# A nanobody against the putative ribonuclease VapC43

The nanobody covers a face of VapC43, a putative bacterial ribonuclease, where several helices present leucines and alanines, bordered by loops and by charged and polar side chains.

Target sequence: MSFGIDVNILLYASDRSSPWHEKASAFLQRCAAGSEVFCIAWVTAQSYLRMATHGSIFAQPLSADEAAGNVEALLALPHCRALWEDEGFWEVYR

Starting nanobody: QVQLQESGGGLVQPGGSLRLSCAASGSITTYQYLGWYRQPPGKQREWVATINREGSTNYADSVKGRFAISRDNAKNTVYLQMNDLKPEDTAVYYCNADGFLETSWGQGTQVTVSS

The two are predicted to dock like this:
């Protein structure tokens, strides 16, 4: 059974100032190191890219390149599945 | 995952200085944060300083003005310059590389501030 990653997990893992940072990072890194299939919806990736780069949300917001690189690192994992309504979008972006 | 190795610890008198180095086995430019933590005798590990990819630094209040974190991306090395050392700075100092999908810790280097 696969599962989906919530956008807040990605945001907390990117935000050292969050009280949930350590738990979110540990969870995400466990997903990356394991073999269980997990999913990321396109809307989750889009929300992450917008929110992680926004200065009113983060004390130290990520650059667009850094946020995109984080999404790319996830999608490069063989057990990470993208749930896109248009499956060609991310490949075109790359 | 990079391997981190600290060096530069030792015994120093109060008011003295030490420079810690943290050599990484690979590129440090892919990590969101690089940092130093310390574990005083009988206490939990505590944060000391961080530096992000763009060079912005933050420090714990107890070390502000005395410690300086820096990085050398070409040498894949992180430094902690410690000045005006006090007995309460005695601890094992750990280097940390905190990335999105991986975190690495060094083995630690002992700093002892004692007369």

Numbering runs sequentially along each chain, without an antibody scheme. At the outset, the binder's CDR3 residues Phe100 and Leu101 lie on the nonpolar patch around target Leu28 and Leu74. Binder Asp98 pairs with target Arg16, and binder Arg53 with target Glu66.

Every structure here is computed, as is every verdict on whether a change strengthens, weakens or maintains binding; nothing is measured. In each round a script makes substitutions in the parent, the best design so far.

## CDR3 and the helical face

Round 1 combines N52M in CDR2 with L101Y in CDR3, and predicted binding is weaker. The variant cannot be placed reliably, so any explanation is inferred from the parent. There, Asn52 only grazes target Gln60, whereas Leu101 nestles among target Leu28, Ala32, Ala73, Leu74 and Leu77, which may accommodate a bulky phenol poorly.

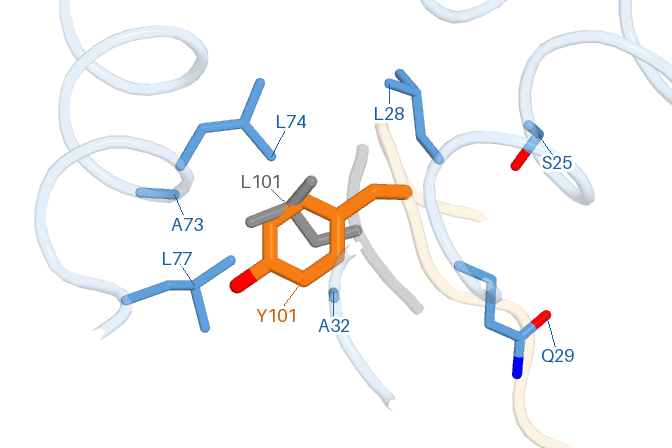
L101Y near target Leu28, Ala32 and Leu77, with the old side chain gray, the new one orange and target residues blue. Dashes in these pictures mark polar contacts in a single prediction; the text follows the consensus of the predictions, so the two can differ.

Round 2 makes Y33S in CDR1 and F100D, and computed binding goes down. No dependable pose emerges. Serine gives up the ring that rests on target Arg16, while aspartate brings a charge to where Phe100 meets target Leu10, Ala13, Leu28, Asn70 and Leu74. Burying that carboxylate would probably be costly.

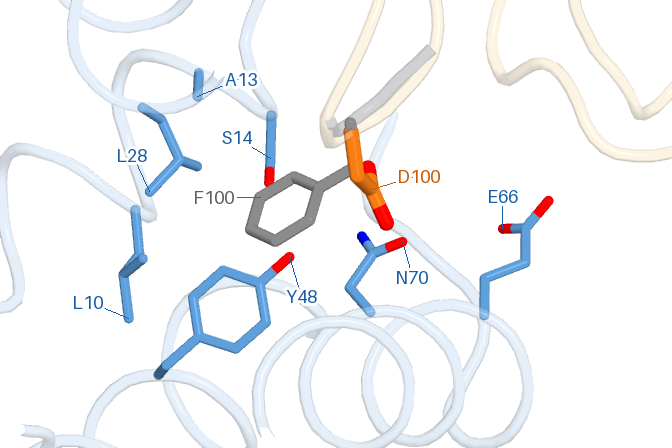
F100D, overlaid on the parent's pose, near target Leu10, Ala13 and Leu28.

With R53Y in CDR2 and F100Y, round 3 is inferior by the score. Its placement is uncertain. Tyrosine at 53 cannot keep the salt bridge to target Glu66, and at 100 it adds a hydroxyl in mostly nonpolar surroundings. Either could be responsible.

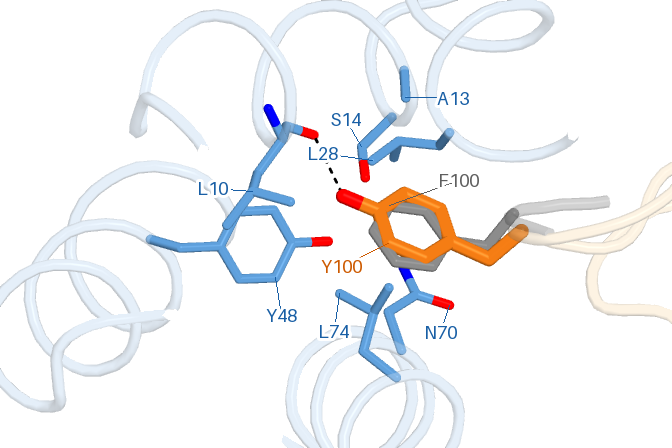
F100Y among target Leu10, Leu28, Tyr48 and Leu74.

Round 4 brings T30S and Q32L in CDR1 with E102N and T103D in CDR3; predicted affinity is lower. The model settles on no clear arrangement. Of the residues replaced, only Thr103 makes a definite interaction, a hydrogen bond to target Gln29. Aspartate might disturb it, but the contacts explain little here.

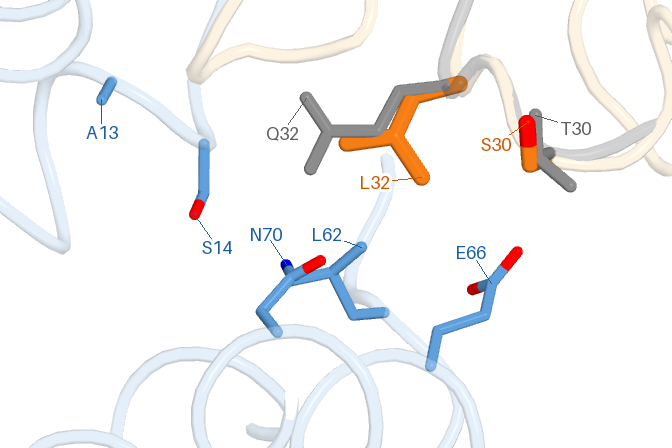
Q32L and T30S, overlaid on the parent's pose, with target Ala13, Ser14 and Glu66.

For F100Y with L101M in round 5, predicted binding is weaker. The docking is unreliable, although both changes look conservative. Methionine is nonpolar but longer and more flexible than leucine, so the patch around target Leu28 may select for shape as well as hydrophobicity.

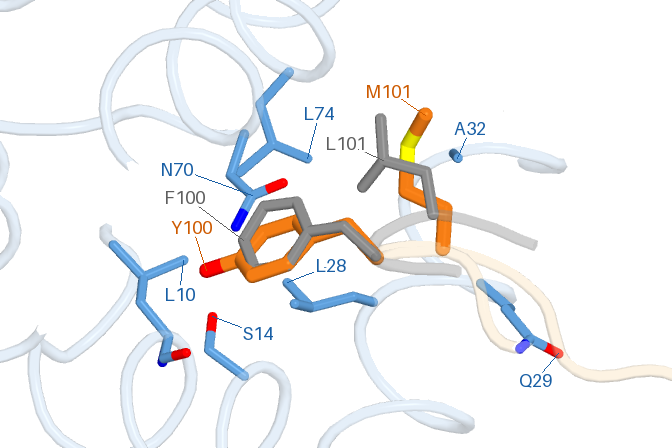
F100Y and L101M beside target Leu10, Leu28, Ala32 and Leu74.

Round 6 introduces Y33F, G99I, F100W and L101H, and computed binding falls. No convincing complex forms in the model. Tryptophan enlarges one hydrophobic anchor and histidine makes the other polar. Isoleucine also restricts the backbone at 99, which hydrogen-bonds to target Gln29, while Y33F merely removes a hydroxyl.

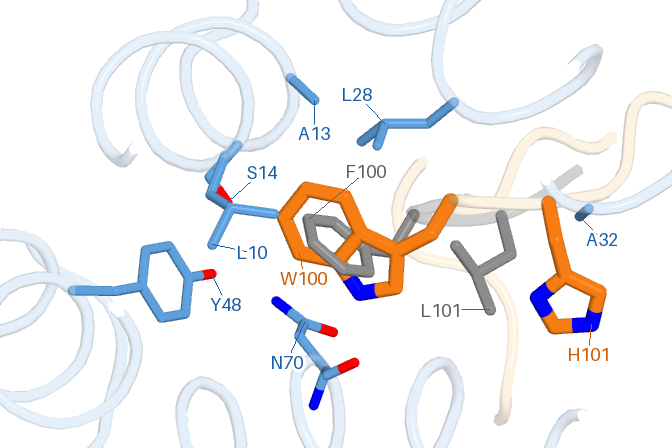
F100W and L101H near target Leu10, Leu28, Ala32 and Tyr48.

In round 7, S56N in CDR2 joins D98N, L101F and T103P, giving lower predicted affinity. The pose is unresolved. Ser56 is peripheral, but Asn98 lacks the charge for the salt bridge to target Arg16. Proline cannot donate a hydrogen bond to target Gln29, and phenylalanine adds bulk at 101.

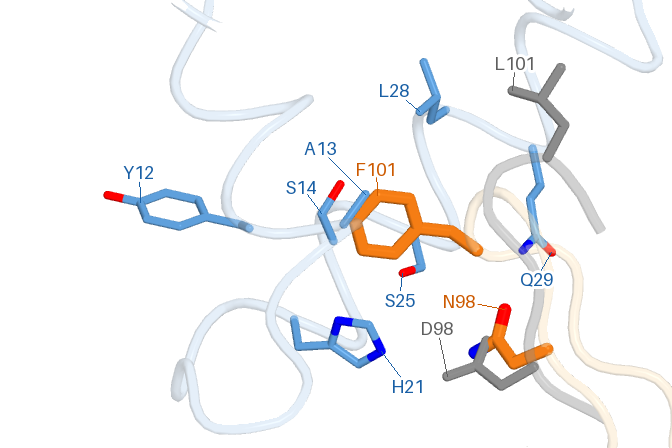
L101F and D98N, overlaid on the parent's pose, with target His21, Ser25, Leu28 and Gln29.

Q32S and F100H make up round 8, which is inferior by the score. It too lacks a trustworthy pose. Binder Gln32 only brushes the target, so suspicion falls on histidine, whose smaller, polar ring is probably a poor partner for the target's leucines.

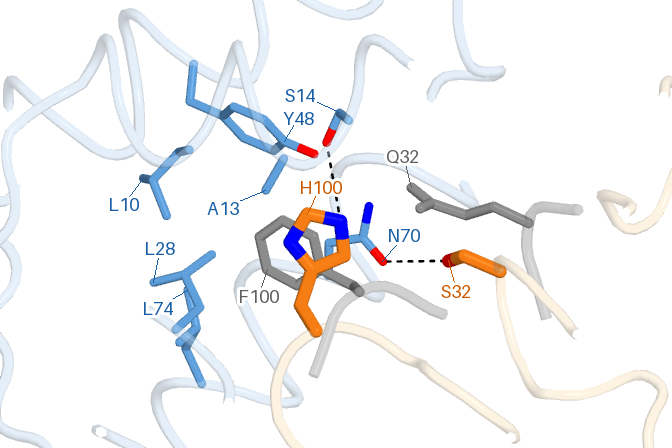
F100H and Q32S near target Ala13, Leu28, Asn70 and Leu74.

## Around target Arg16 and Glu66

Round 9 pairs Y33W in CDR1 with E54R in CDR2, and predicted binding is stronger. Trp33 keeps the contact with target Arg16, and its larger ring also reaches target His21. Glu54 sits close to target Glu66, like charge against like; Arg54 instead forms a salt bridge with it and hydrogen-bonds to the backbone of target Pro61. Both changes plausibly help, though their shares cannot be separated. This design becomes the parent.

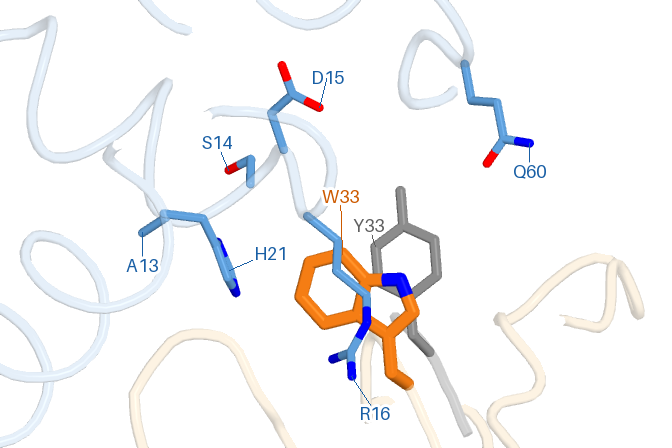
Y33W beside target Ser14, Arg16 and His21.

Round 10 tries Q32E, T50I in CDR2, D98F and G99H; computed binding drops sharply. The variant has no credible placement. In the parent, Thr50 hydrogen-bonds to target Arg16 and Asp98 forms a salt bridge with it, and neither nonpolar replacement can do so. The bonds from Gln32 to the target Ala13 backbone and from Gly99 to target Gln29 are also at risk.

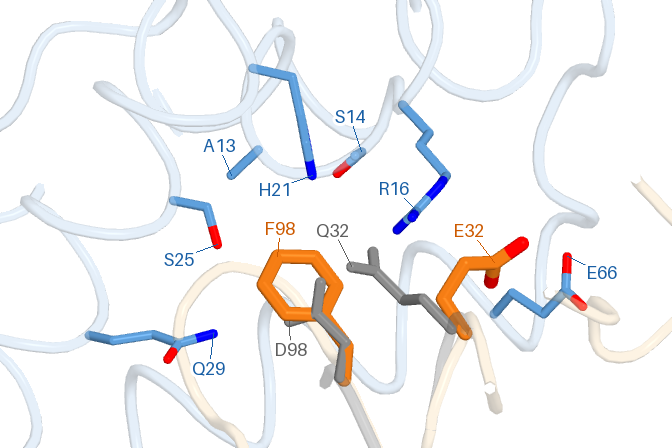
D98F and Q32E, overlaid on the parent's pose, with target Ala13, Arg16 and Gln29.

With Q32P, N52S, F100W and L101E in round 11, predicted affinity is much lower. The binder's position is undetermined. Glutamate puts a charge against the target's leucines, beside a possibly oversized tryptophan. Proline and serine may also forfeit hydrogen bonds to target Ala13 and Gln60, respectively.

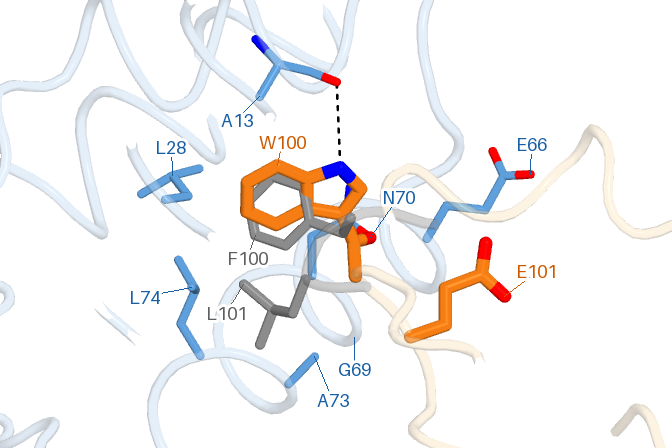
F100W and L101E near target Leu28, Asn70, Ala73 and Leu74.

Round 12, carrying W33R, T50S, E102D and T103I, is inferior by the score. Here the binder docks in a shifted pose. Arg33 leaves target Arg16 and His21 to pair with target Glu66, while binder Arg54 loses its bonds to Glu66 and Pro61. Ser50 and Asp102 make no lasting contact, and Ile103 touches target Gln29 without threonine's hydrogen bonds. New bonds from binder Gln32 and Asn52 apparently do not compensate: gaining one salt bridge can cost another.

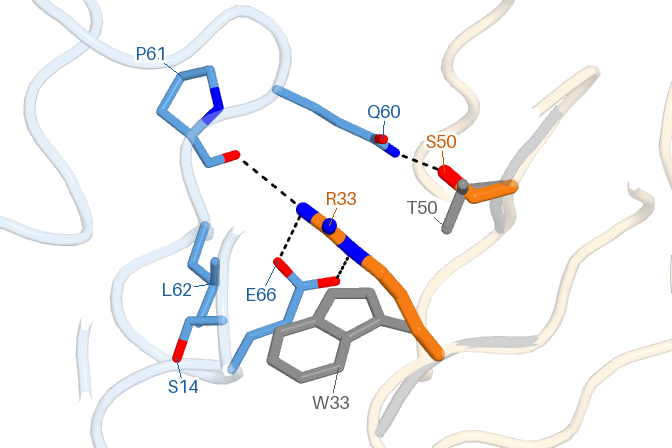
W33R and T50S, with the parent laid onto the new pose, near target Gln60, Pro61 and Glu66.

Round 13 makes F100D and L101A, and predicted binding is far weaker. No reliable pose remains. Since nothing else changes, this points directly to the pair that covers target Leu28 and Leu74. Aspartate is charged, and alanine is probably too short to fill the space leucine leaves.

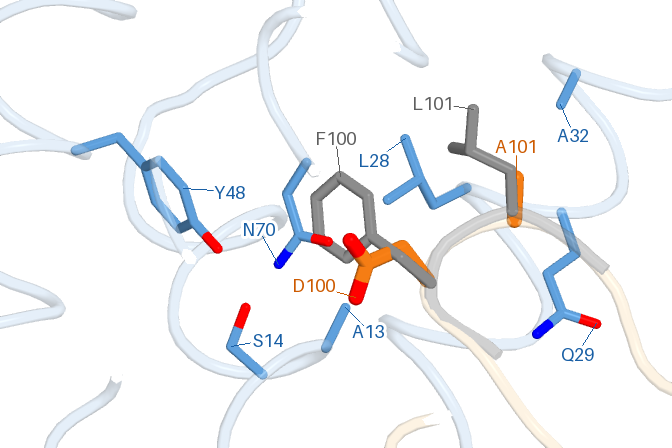
F100D and L101A, overlaid on the parent's pose, with target Ala13, Leu28 and Ala32.

## CDR2 and the target's Gln60 loop

Round 14 combines Q32L, T50S, N58A in CDR2 and T103S, and computed binding goes up substantially. Ser50 trades threonine's hydrogen bond to target Arg16 for side-chain and backbone bonds to target Gln60. Ala58 lies against that glutamine, where asparagine had no stable contact, so smaller side chains may let the loop approach more closely. Leu32 gives up the bond to target Ala13 and leans on target Glu66, while Ser103 still bonds to target Gln29.

Elsewhere, binder Trp33 moves from target His21 to Leu62, and Gly99 loses its bond to target Gln29. Framework Tyr37 and Arg45 engage target Glu22, the latter through a salt bridge. All four substitutions carry forward. Q32L and T50S each appeared in a losing combination earlier, so context evidently matters.

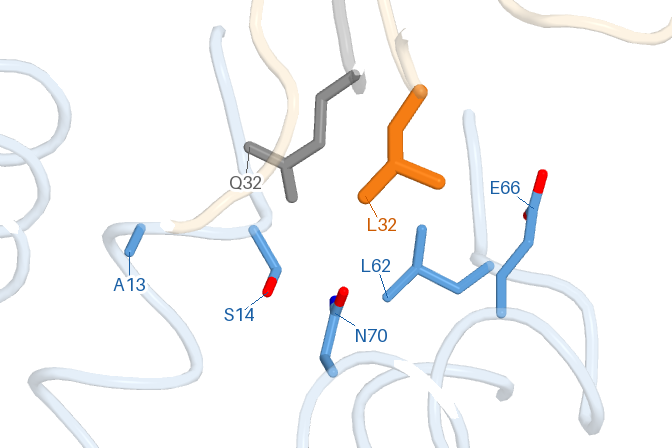
Q32L near target Ala13, Leu62 and Glu66.

N52L and G99K follow in round 15, and predicted affinity is higher. Asn52 only skims the loop in the parent, whereas Leu52 settles against target Gln60 and Leu62, plausibly burying more nonpolar surface. Position 99 has no persistent contact before or after, so the contacts suggest no role for lysine. Binder Tyr37 leaves target Glu22 and hydrogen-bonds to target Arg16 and His21, while binder Arg53 loses its salt bridge and Asp98 its bond to His21. This is the new parent.

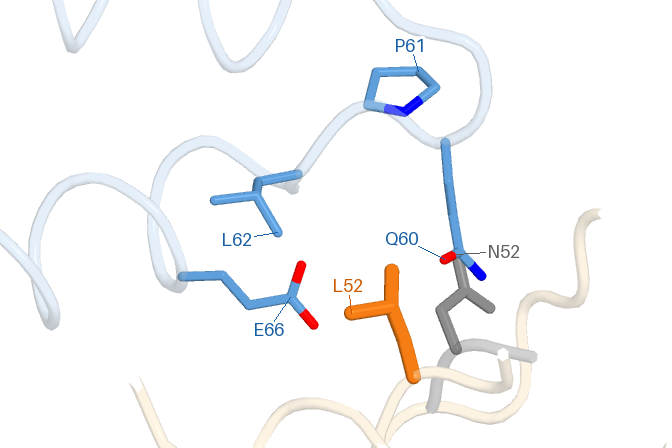
N52L beside target Gln60, Pro61 and Leu62.

Round 16 introduces T57L and A58L in CDR2 with L101F and S103F; computed binding goes down steeply. The model finds no firm placement. Thr57 is marginal, but leucine at 58 could crowd target Gln60. Phenylalanine enlarges position 101 and, at 103, removes the hydroxyl that bonds to target Gln29.

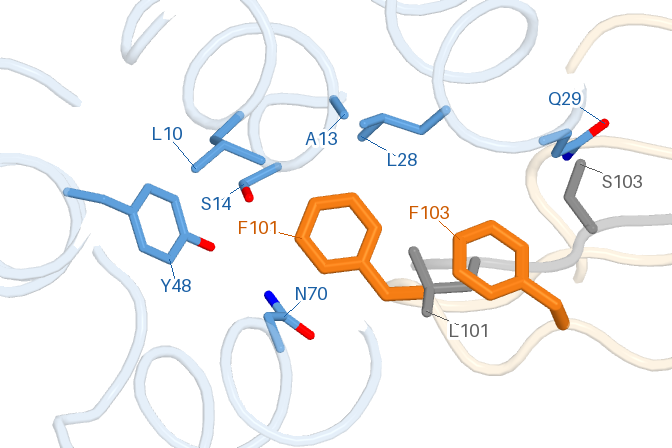
L101F and S103F near target Leu28, Gln29 and Asn70.

## Target Gln29 and the leucine patch

For L101F with S103N in round 17, predicted binding is weaker. Phe101 touches the same target residues as leucine, so an aromatic ring can fit here. Asn103 keeps a side-chain bond to target Gln29, but the backbone bonds to it from binder positions 100 and 103 disappear as Phe100 gains contact with target Leu10 and Ala13. The larger residues may nudge CDR3 out of register.

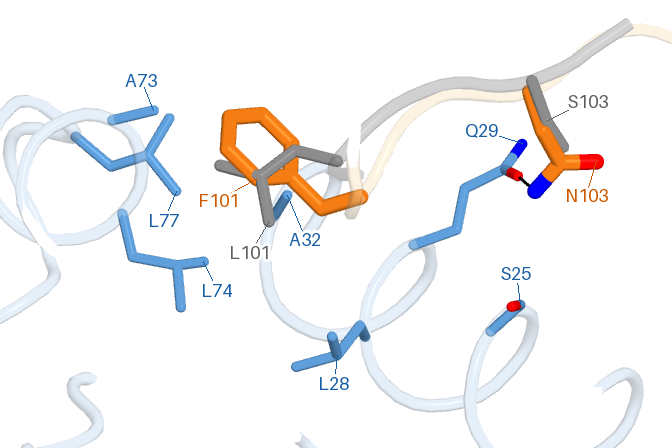
L101F and S103N with target Leu28, Gln29, Ala32 and Leu77.

Round 18 pairs A58E with F100T and is far inferior by the score. No well-defined complex results. Threonine is unlikely to span target Leu28, Tyr48, Asn70 and Leu74 as Phe100 does, and glutamate puts a long, charged side chain where alanine fits against target Gln60.

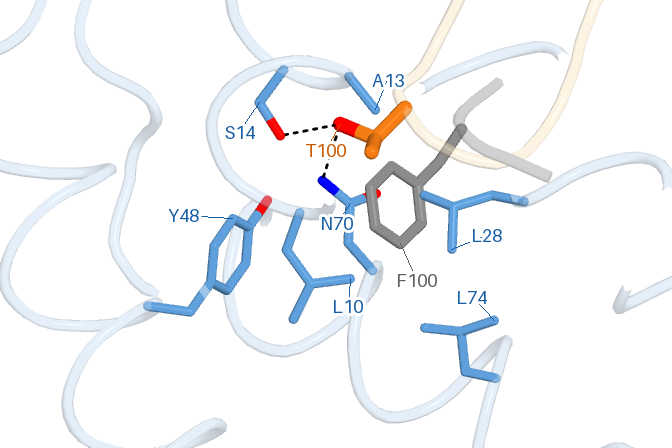
F100T among target Leu28, Tyr48, Asn70 and Leu74.

Round 19 makes L32R, S50T, A58N and L101I, and predicted affinity is much lower. The pose is again uncertain. Restoring Thr50 and Asn58 may undo the close fit to target Gln60, and isoleucine branches nearer the backbone than leucine, possibly suiting the patch less well. Arg32 could in principle pair with target Glu66, but nothing shows that it does.

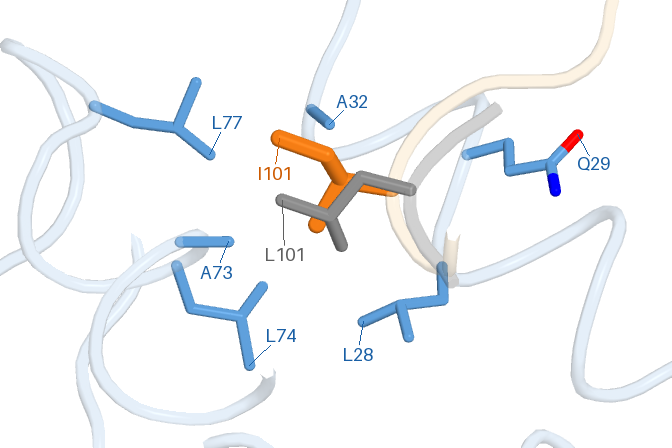
L101I near target Leu28, Ala32, Leu74 and Leu77.

## What the target wants

The best design comes from round 15 and carries Q32L, Y33W, T50S, N52L, E54R, N58A, G99K and T103S. Its predicted binding is far stronger than that of the starting nanobody, and its interface is modelled with confidence.

Final nanobody: QVQLQESGGGLVQPGGSLRLSCAASGSITTYLWLGWYRQPPGKQREWVASILRRGSTAYADSVKGRFAISRDNAKNTVYLQMNDLKPEDTAVYYCNADKFLESSWGQGTQVTVSS

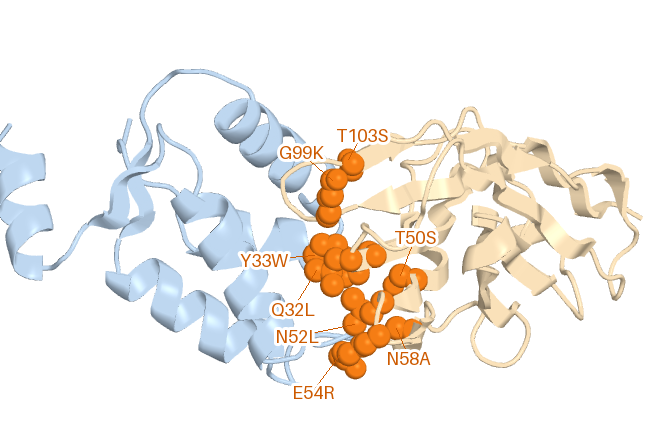
The whole final complex, with the target pale blue, the binder pale orange and side chains that differ from the start as orange spheres.

The predictions favor binder Phe100 and Leu101 on the patch around target Leu28 and Leu74. Every variant altering either fares worse, although none changes just one residue. Beside them, a small hydroxyl side chain at 103 suits target Gln29.

Along the polar border they favor complementary charges: binder Asp98 at target Arg16, Arg54 at target Glu66, and framework Arg45 at target Glu22. Binder Trp33, Tyr37, Trp47 and Asn96 also surround Arg16. At the target's Gln60 loop, the preference is for small residues at 50 and 58 and leucine at 52, with binder Leu32 resting against target Glu66.

The computed results argue against charged, polar or undersized replacements at 100 and 101, extra bulk at 58 or 103, an acid facing target Glu66, and leaving target Arg16 without its acidic partner.